Side-chain changes in a minibinder against Cmr5

The starting design is a helical minibinder of 90 residues that lays its first and third helices against bacterial Cmr5, a CRISPR type III-B/RAMP module-associated protein. All structures and binding outcomes here are computational estimates, and none has been measured.

Target sequence: MTAIRDHQRAILAERHVRTVSERSTDAKAYGAICMKLPILVHQAGLAPALHHVAQLSKTAKREILDHLAEQLLKGGLLQDGTKDGLLRYSRDANATQVLAATREVQRCLQWYRAFAKTILQVEPGEDE

Starting design: DDDEDYALDEIFQAIINFMDKIVDEISNGSDGDTGIENVERMMDRMTNSVLELLKNHGLEEYKDDVEELLELFGRVVLYAIERRRRRRRR

In silico complex, binder last:
């Protein structure tokens, strides 16, 4: 089950990042947030990190929330696979659920980071 | 099953690590055809190493899933190389 889940995470992440690539004006901003969000989650926790992203002015940066909501829906952690559903869950879930969701988000973001570097060609040195 | 999950997690993490090195070669490596050949060799080494890890851990039932993922990465790498070549032609 879990091995298939990582394959599913990667397929969906590639699809999401490729779709962003087809919209050339905003791709760099999306790629930048893919690089930053794992750090924000680690430093600030899941709910503060997600709500910070939700308040960013660029629509392209906020799209990662839609993508993560879909990931958590497919991973069985979320019943409402929308951005607002993800944000609400991050606030209302108990400690065990938040820990599981945080681990799932970090696992997914490894794939988004990898595809942002390759497909969107975001400079690795800028975030290293 | 838990041991199997940990081994698969390590294999997927290895794939991500290989991809980081391949991205660095695409970005910073030798120019022209020599750089492309280096990337192709790195992709081959990744494929062989990952499939050998699956075999050594007795995880051959996941070979098809892993090969599909490696094919996906190959297409992504080719796309990245082709975009750089198109920029050079323009």
């Amino acid at each position: 089950m879990t091995a298939i889940r990582d394959h599913q995470r990667a397929i969906l992440a590639e699809r999401h990042v490729r779709t962003v690539s087809e919209r050339s004006t905003d791709a760099k901003a999306y790629g930048a947030i893919c690089m930053k969000l794992p750090i924000l989650v680690h430093q600030a926790g899941l709910a503060p990190a997600l709500h910070h992203v939700a308040q960013l002015s660029k629509t392209a940066k906020r799209e990662i929330l839609d993508h993560l909501a879909e990931q958590l829906l497919k991973g069985g952690l979320l019943q409402d696979g929308t951005k607002d559903g993800l944000l609400r869950y991050s606030r209302d879930a108990n400690a065990t659920q938040v820990l599981a969701a945080t681990r799932e988000v970090q696992r997914c973001l490894q794939w988004y980071r990898a595809f942002a570097k390759t497909i969107l060609q975001v400079e690795p040195g800028e975030d290293e | 099953d838990d041991d199997e999950d940990y081994a698969l997690d390590e294999i997927f993490q290895a794939i991500i690590n290989f991809m980081d090195k391949i991205v660095d070669e695409i970005s910073n490596g030798s120019d022209g055809d020599t750089g492309i050949e280096n990337v192709e060799r790195m992709m081959d080494r990744m494929t062989n190493s990952v499939l050998e890890l699956l075999k050594n851990h007795g995880l051959e039932e996941y070979k098809d899933d892993v090969e599909e993922l490696l094919e996906l990465f190959g297409r992504v790498v080719l796309y990245a190389i082709e975009r750089r070549r198109r920029r050079r032609r323009r």

Binder F12, I16, L69 and F73 gather around target W111, while binder V76 rests on target F115, T118 and I119. At the margins of this largely nonpolar patch, binder D9 and D20 form salt bridges with target R107 and K117, respectively. Each variant is made from the best design so far, called the parent, and is compared with it.

1. The predicted outcome of D9->N, D24->A and Y62->F is no real change in binding. In helix 1, neutral N9 gives up the salt bridge with target R107 but also removes a negative charge beside target D6, effects that may cancel. Position 24 has no steady contact before or after, and loop residue 62 leaves target A3. The parent is kept.

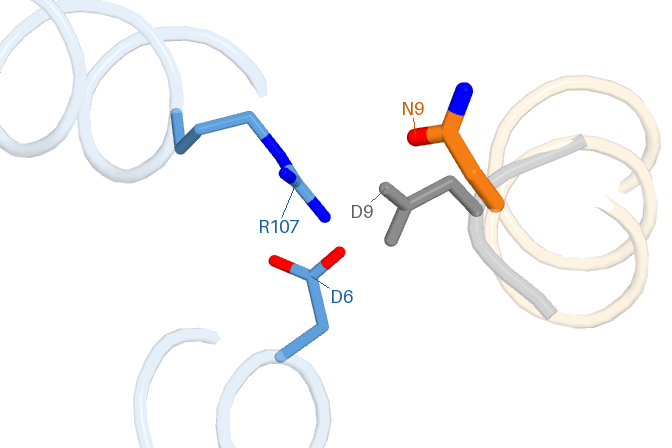
D9->N near target D6 and R107, with the old side chain gray, the new one orange and target residues blue. These views use one predicted model apiece and draw its polar contacts as dashes; the description keeps to bonds found in a majority of the models.

2. With Q13->R and L72->I in place, the binder is expected to bind worse. The parent's Q13, in helix 1, hydrogen-bonds to target Q110, and L72, in helix 3, lies against target E14. The variant cannot be placed with confidence, so its contacts offer no explanation. Both changes are dropped.

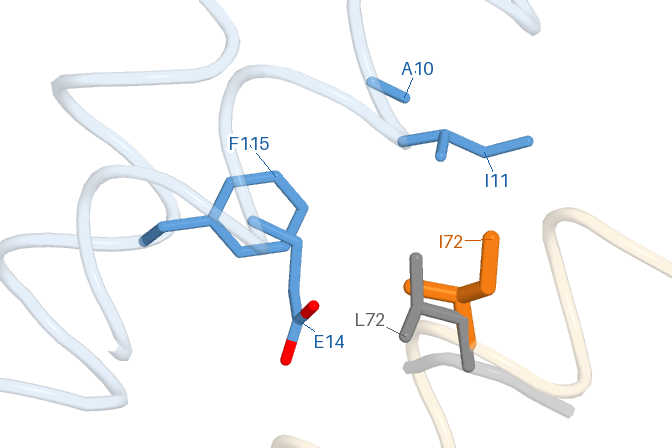
L72->I beside target A10, I11, E14 and F115.

3. With I16->L and S27->R in helix 1, predicted binding is far stronger than for the parent. L16 lies on target Q110 and W111, as isoleucine did. S27 had no lasting contact, whereas the long, positive R27 reaches target E123 and forms a salt bridge. That pairing is the visible gain, though leucine's greater preference for helices may also contribute. This variant becomes the parent.

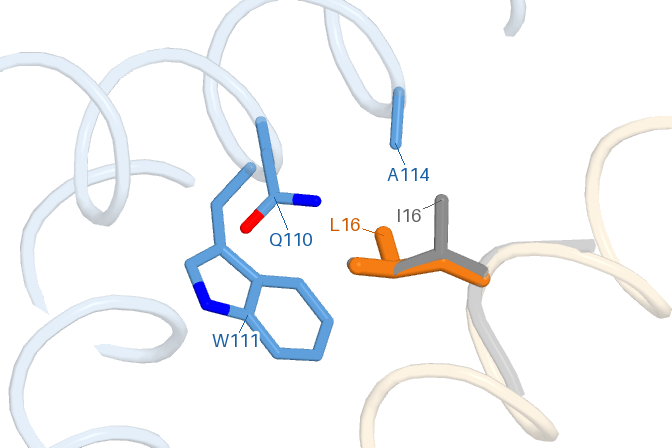
I16->L beside target Q110, W111 and A114.

4. Modelled binding after L69->Y and F73->W is tentatively much reduced. In the parent's helix 3, L69 touches target H7, and F73 lies on target W111 and F115. No reliable pose emerges for the variant. Enlarging both side chains may crowd the space between the helices, and the parent stands.

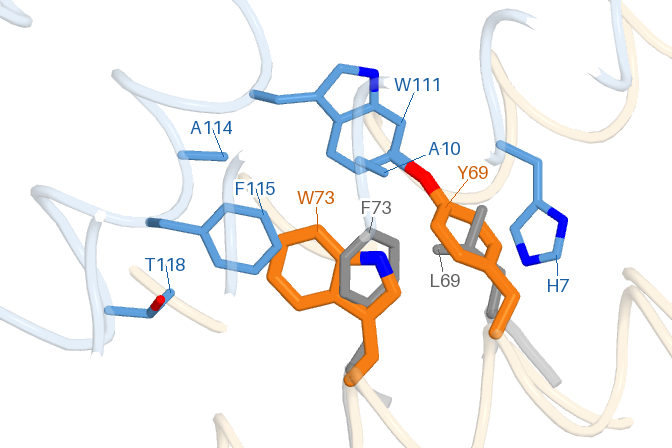
L69->Y and F73->W among target H7, A10, W111, A114, F115 and T118.

5. The computed outcome of E68->R and L72->F is a large loss of binding. In helix 3, the charge reversal at 68 leaves only a glancing contact with target H7. F72 extends leucine's contact with target E14 to A10, I11 and F115, but binder V76 loses target T118. The ring may be wedging its neighbors aside, so touching more of the target need not mean fitting it better. Neither change is kept.

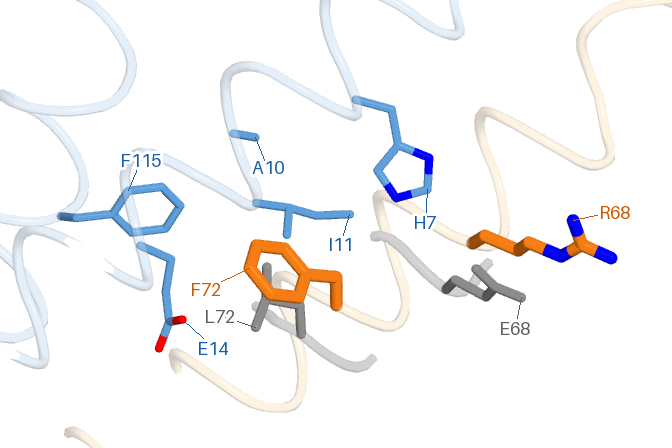
L72->F and E68->R near target H7, A10, I11, E14 and F115.

6. Carrying L8->F, N17->Q and E68->P, the binder plausibly binds worse, by prediction. In helix 1, residue 8 shifts from target I4 to A3, and residue 17 stays clear of the target. P68 still meets target H7, but binder F12, Y62 and D65 all lose target I4. Proline lacks the backbone NH that a helix uses and may distort helix 3, although its effect is not isolated. The parent remains.

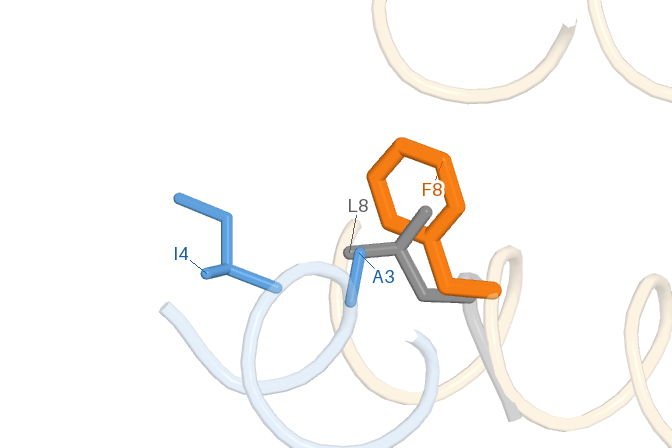
L8->F near target A3 and I4.

7. With F12->S and E68->P, predicted binding is weaker than for the parent. In helix 1, F12 covered target I4, D6 and W111. Serine keeps the latter two and hydrogen-bonds to D6, but cannot reach I4, while P68 has no steady hold on target H7. A hydrogen bond may be poor payment for an aromatic surface, though the proline could equally be responsible. The variant is set aside.

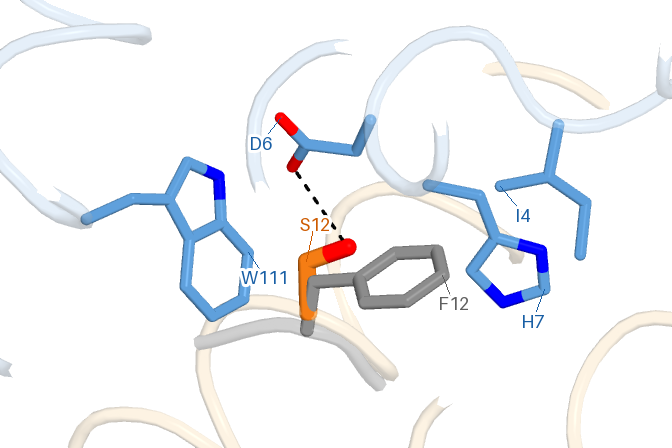
F12->S beside target I4, D6, H7 and W111.

8. Predicted binding after L69->R and A80->V falls sharply, though the estimate is tentative. In the parent's helix 3, L69 meets target H7, while A80 sits on target T118 and makes a backbone hydrogen bond with Q121. The variant finds no convincing placement. A long, charged arginine may be hard to accommodate at 69, but valine's share is unknown. The parent is retained.

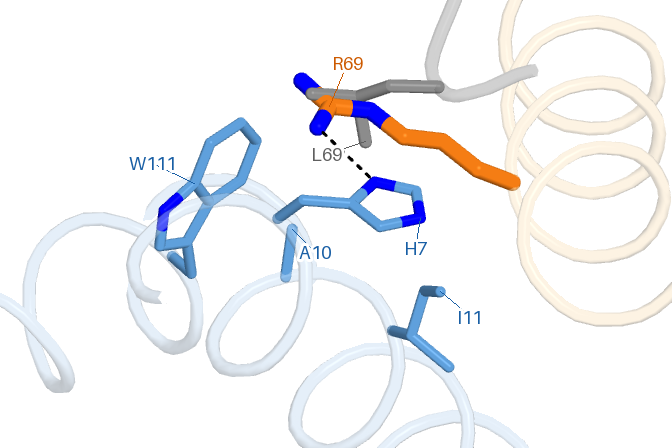
L69->R near target H7, A10, I11 and W111.

9. The predicted outcome of Q13->N, A80->T and R83->I is a gain in binding. In helix 1, the shorter N13 moves its hydrogen bond from target Q110 to R107, which loses its salt bridge with binder D9. In helix 3, T80 still rests on target T118 and now hydrogen-bonds to its backbone, while I83 trades a hydrogen bond to the target I119 backbone for packing against Q121. Threonine resembles the valine of variant 8 in shape, so its hydroxyl may matter, but the credit belongs to the set. All three changes are carried forward.

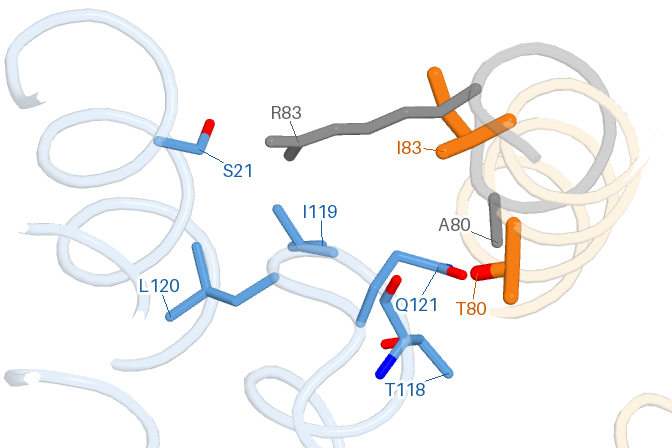
A80->T and R83->I near target S21, T118, I119, L120 and Q121.

10. With Y79->V and R84->T, the binder is expected to bind less well. Both changes shorten side chains in helix 3. V79 no longer reaches target I119, and T84 only grazes target Q121, against which arginine lay. Binder R27 rearranges its hydrogen bonds to the target's loop, but this apparently does not make up for the lost reach. The parent is unchanged.

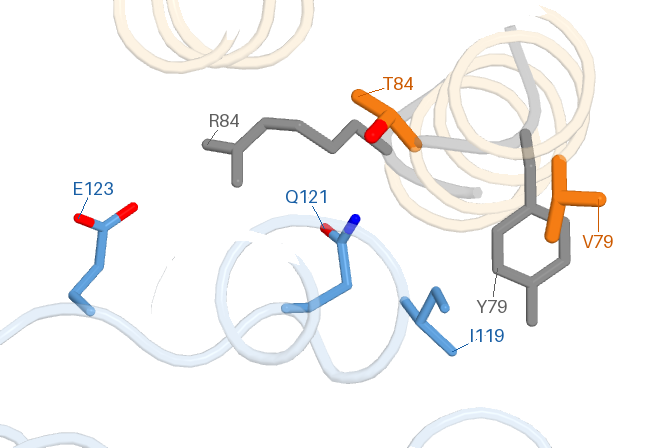
R84->T and Y79->V near target I119, Q121 and E123.

11. With I15->W, L16->A and M19->Y in helix 1, modelled binding is far weaker than for the parent. There, L16 covers target Q110 and W111, I15 only brushes W111, and M19 has no steady contact. The variant's pose is too uncertain to read. Trimming the contacting residue while enlarging its neighbors may spoil either the interface or the binder's own packing. These changes are discarded.

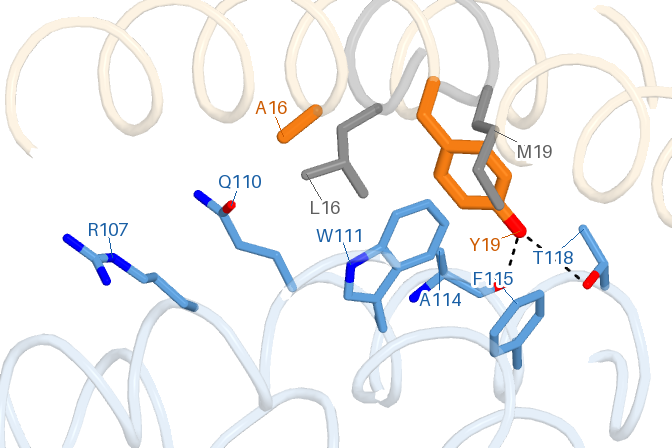
M19->Y and L16->A near target R107, Q110, W111, A114, F115 and T118.

12. Computed binding after L69->A and Y79->Q is tentatively improved. In helix 3, A69 keeps leucine's contacts with target H7 and W111 and exchanges A10 for D6. Q79 replaces tyrosine's packing on target I119 with a hydrogen bond to R18. Elsewhere, binder D5 gains salt bridges with target R103 and R107, while binder F12 leaves target H7 and W111. The binder seems to reseat itself, perhaps because alanine leaves more room, though the changes act together. This is the new parent.

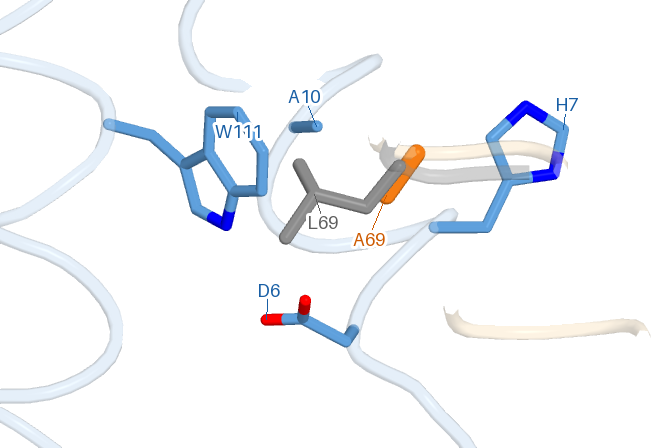
L69->A near target D6, H7, A10 and W111, with the old binder laid onto the new pose.

13. The modelled outcome of L72->F and V76->A is a large loss of binding. In helix 3, F72 meets the same target residues as leucine: A10, I11, E14 and F115. A76 keeps target F115 but loses E14 and I119, and binder R27 loses its hydrogen bonds to the backbone of target K117 and V122. The larger ring apparently cannot stand in for valine's lost methyl groups. The parent stays.

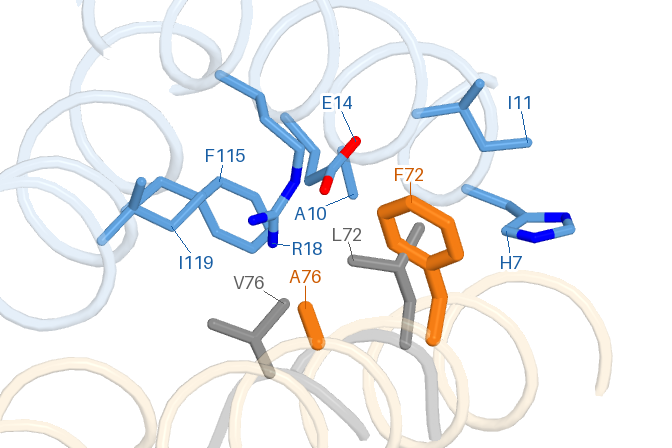
L72->F and V76->A near target H7, A10, I11, E14, R18, F115 and I119.

14. With R45->A and V76->A in place, the binder is predicted to bind far worse. Position 45, in helix 2, has no steady target contact in either form. A76 now keeps target I119 but loses E14 and F115, and binder D5 loses its salt bridges. Together with variant 13, this suggests that alanine underfills the site, although an indirect effect of R45->A is possible. Neither change is adopted.

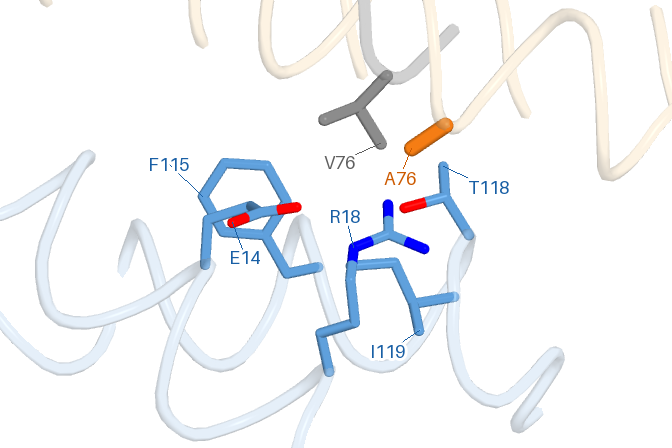
V76->A beside target E14, R18, F115, T118 and I119.

15. With L8->F and F12->T in helix 1, expected binding is weaker than for the parent. F8 settles on target A3, whereas leucine only skimmed R107. T12 touches target Q110 but gives up the backbone hydrogen bond to it, along with the ring's packing on D6 and R107. As in variant 7, a small polar residue seems a poor substitute at 12, though again it is not tested alone. The parent is kept.

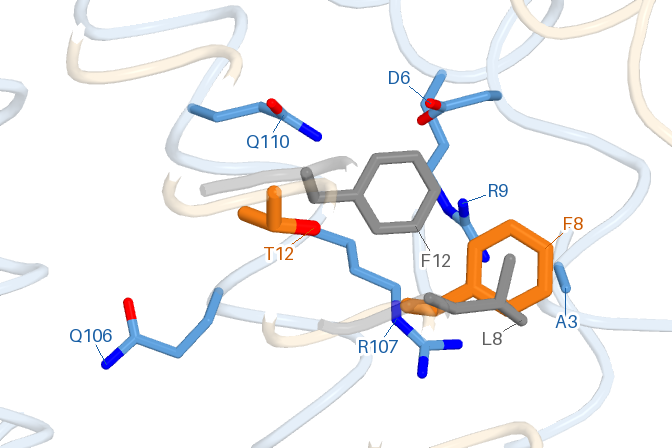
F12->T and L8->F near target A3, D6, R9, Q106, R107 and Q110.

16. Predicted binding after I83->L and R84->K is tentatively unchanged. Both parent residues, late in helix 3, make only light contact with target Q121. K84 preserves it, L83 loses it, and binder R27 loses its salt bridge with target E123. This edge seems to tolerate similar side chains, and that salt bridge appears dispensable here. The parent is not replaced.

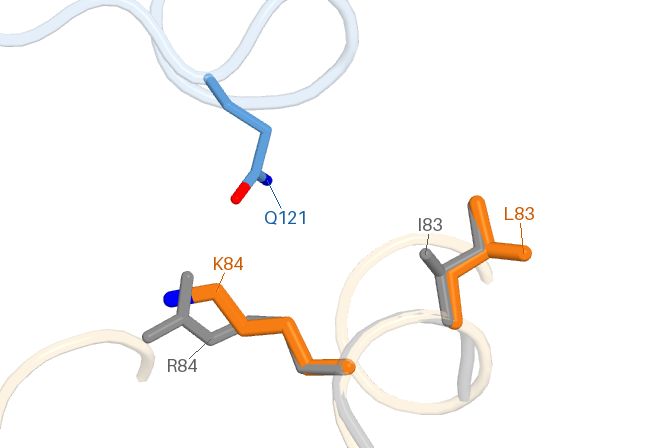
R84->K and I83->L near target Q121.

17. The predicted outcome of D20->N and L72->I is a large loss of binding. In helix 1, D20 formed salt bridges with target R113 and K117, whereas neutral N20 scarcely meets K117. In helix 3, I72 keeps target I11, E14 and F115 but loses A10. The missing charge is a likely cause, but isoleucine, which branches closer to the backbone, also featured in variant 2 and may share the cost. Both changes are rejected.

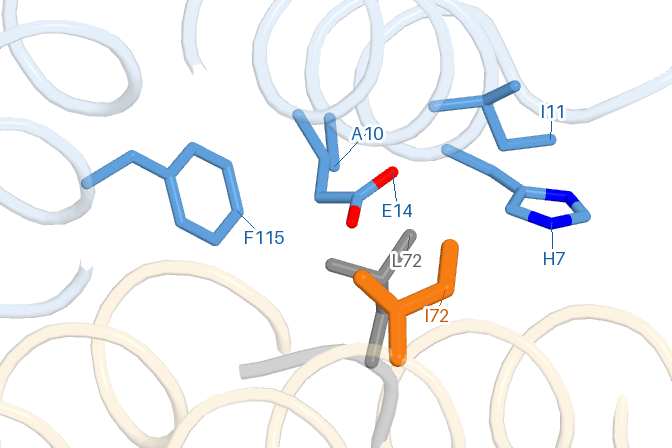
L72->I among target H7, A10, I11, E14 and F115.

18. With L8->F and F73->V, the binder plausibly binds better, according to the prediction. In helix 1, F8 now rests on target I4, rather than on A3 as in variants 6 and 15. In helix 3, F73 lay on target W111 and A114, while V73 only brushes W111. Binder F12 regains target H7, and D9 makes a backbone hydrogen bond with target R107, although binder D5 loses its salt bridges. Less bulk at 73 may let helix 1 settle differently, so the value of F8 seems to depend on context. Both changes pass into the parent.

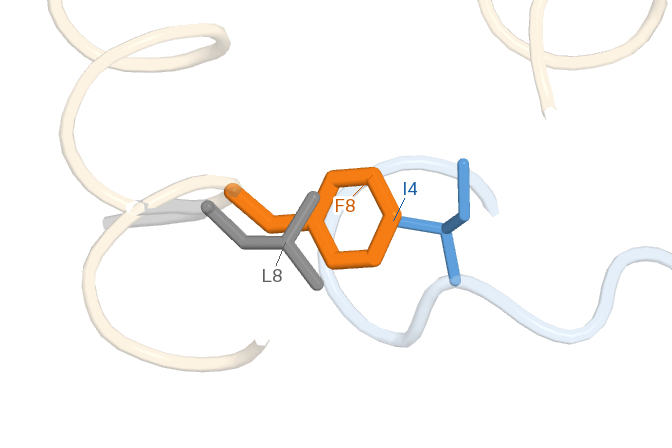
L8->F beside target I4, with the old binder laid onto the new pose.

19. With I15->K and L72->F, computed binding is far weaker than for the parent. There, I15 in helix 1 hardly meets target W111, and L72 in helix 3 lies on target A10, I11 and E14. No trustworthy pose is obtained for the variant. Lysine may disturb the binder's nonpolar packing, while F72 again accompanies a steep predicted loss. The parent stands.

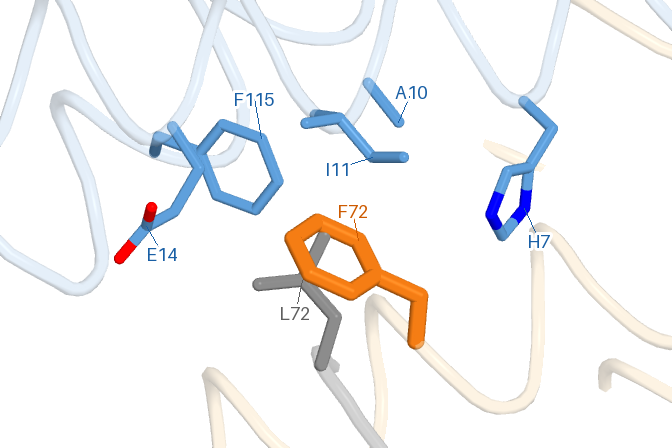
L72->F near target H7, A10, I11, E14 and F115.

The best design overall is variant 18, which has a confidently modelled interface and is predicted to bind far better than the start. It carries L8->F, Q13->N, I16->L, S27->R, L69->A, F73->V, Y79->Q, A80->T and R83->I.

Final design: DDDEDYAFDEIFNAILNFMDKIVDEIRNGSDGDTGIENVERMMDRMTNSVLELLKNHGLEEYKDDVEEALELVGRVVLQTIEIRRRRRRR

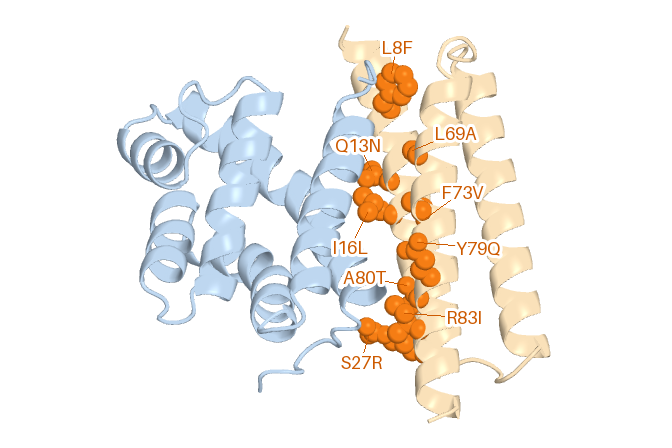
The whole final complex, with the target pale blue, the binder pale orange and side chains that differ from the start as orange spheres.

For this target, the predictions favor a nonpolar center of carefully matched size. Binder F12 covers target I4, D6, H7 and W111, with F8 joining it on I4, and binder L16 lies on target Q110 and W111. Along helix 3, the favored residues are leucine at 72 against target A10, I11 and E14, valine at 76 against target F115, T118 and I119, and modest side chains at 69 and 73.

Around that center, they favor complementary polar groups: an acid at binder position 20 for target R113 and K117, and a long arginine at 27 for the target backbone at K117 and V122. Binder N13, Q79 and T80 supply hydrogen bonds to target R107, R18 and the T118 backbone, respectively.

The predictions argue against bulky residues at 69 and 73, phenylalanine or isoleucine at 72, alanine at 76, small polar residues at 12, proline at 68 and loss of the charge at 20. Since every variant combines changes, these preferences are inferences, best supported where a pattern recurs, as at binder positions 72 and 76.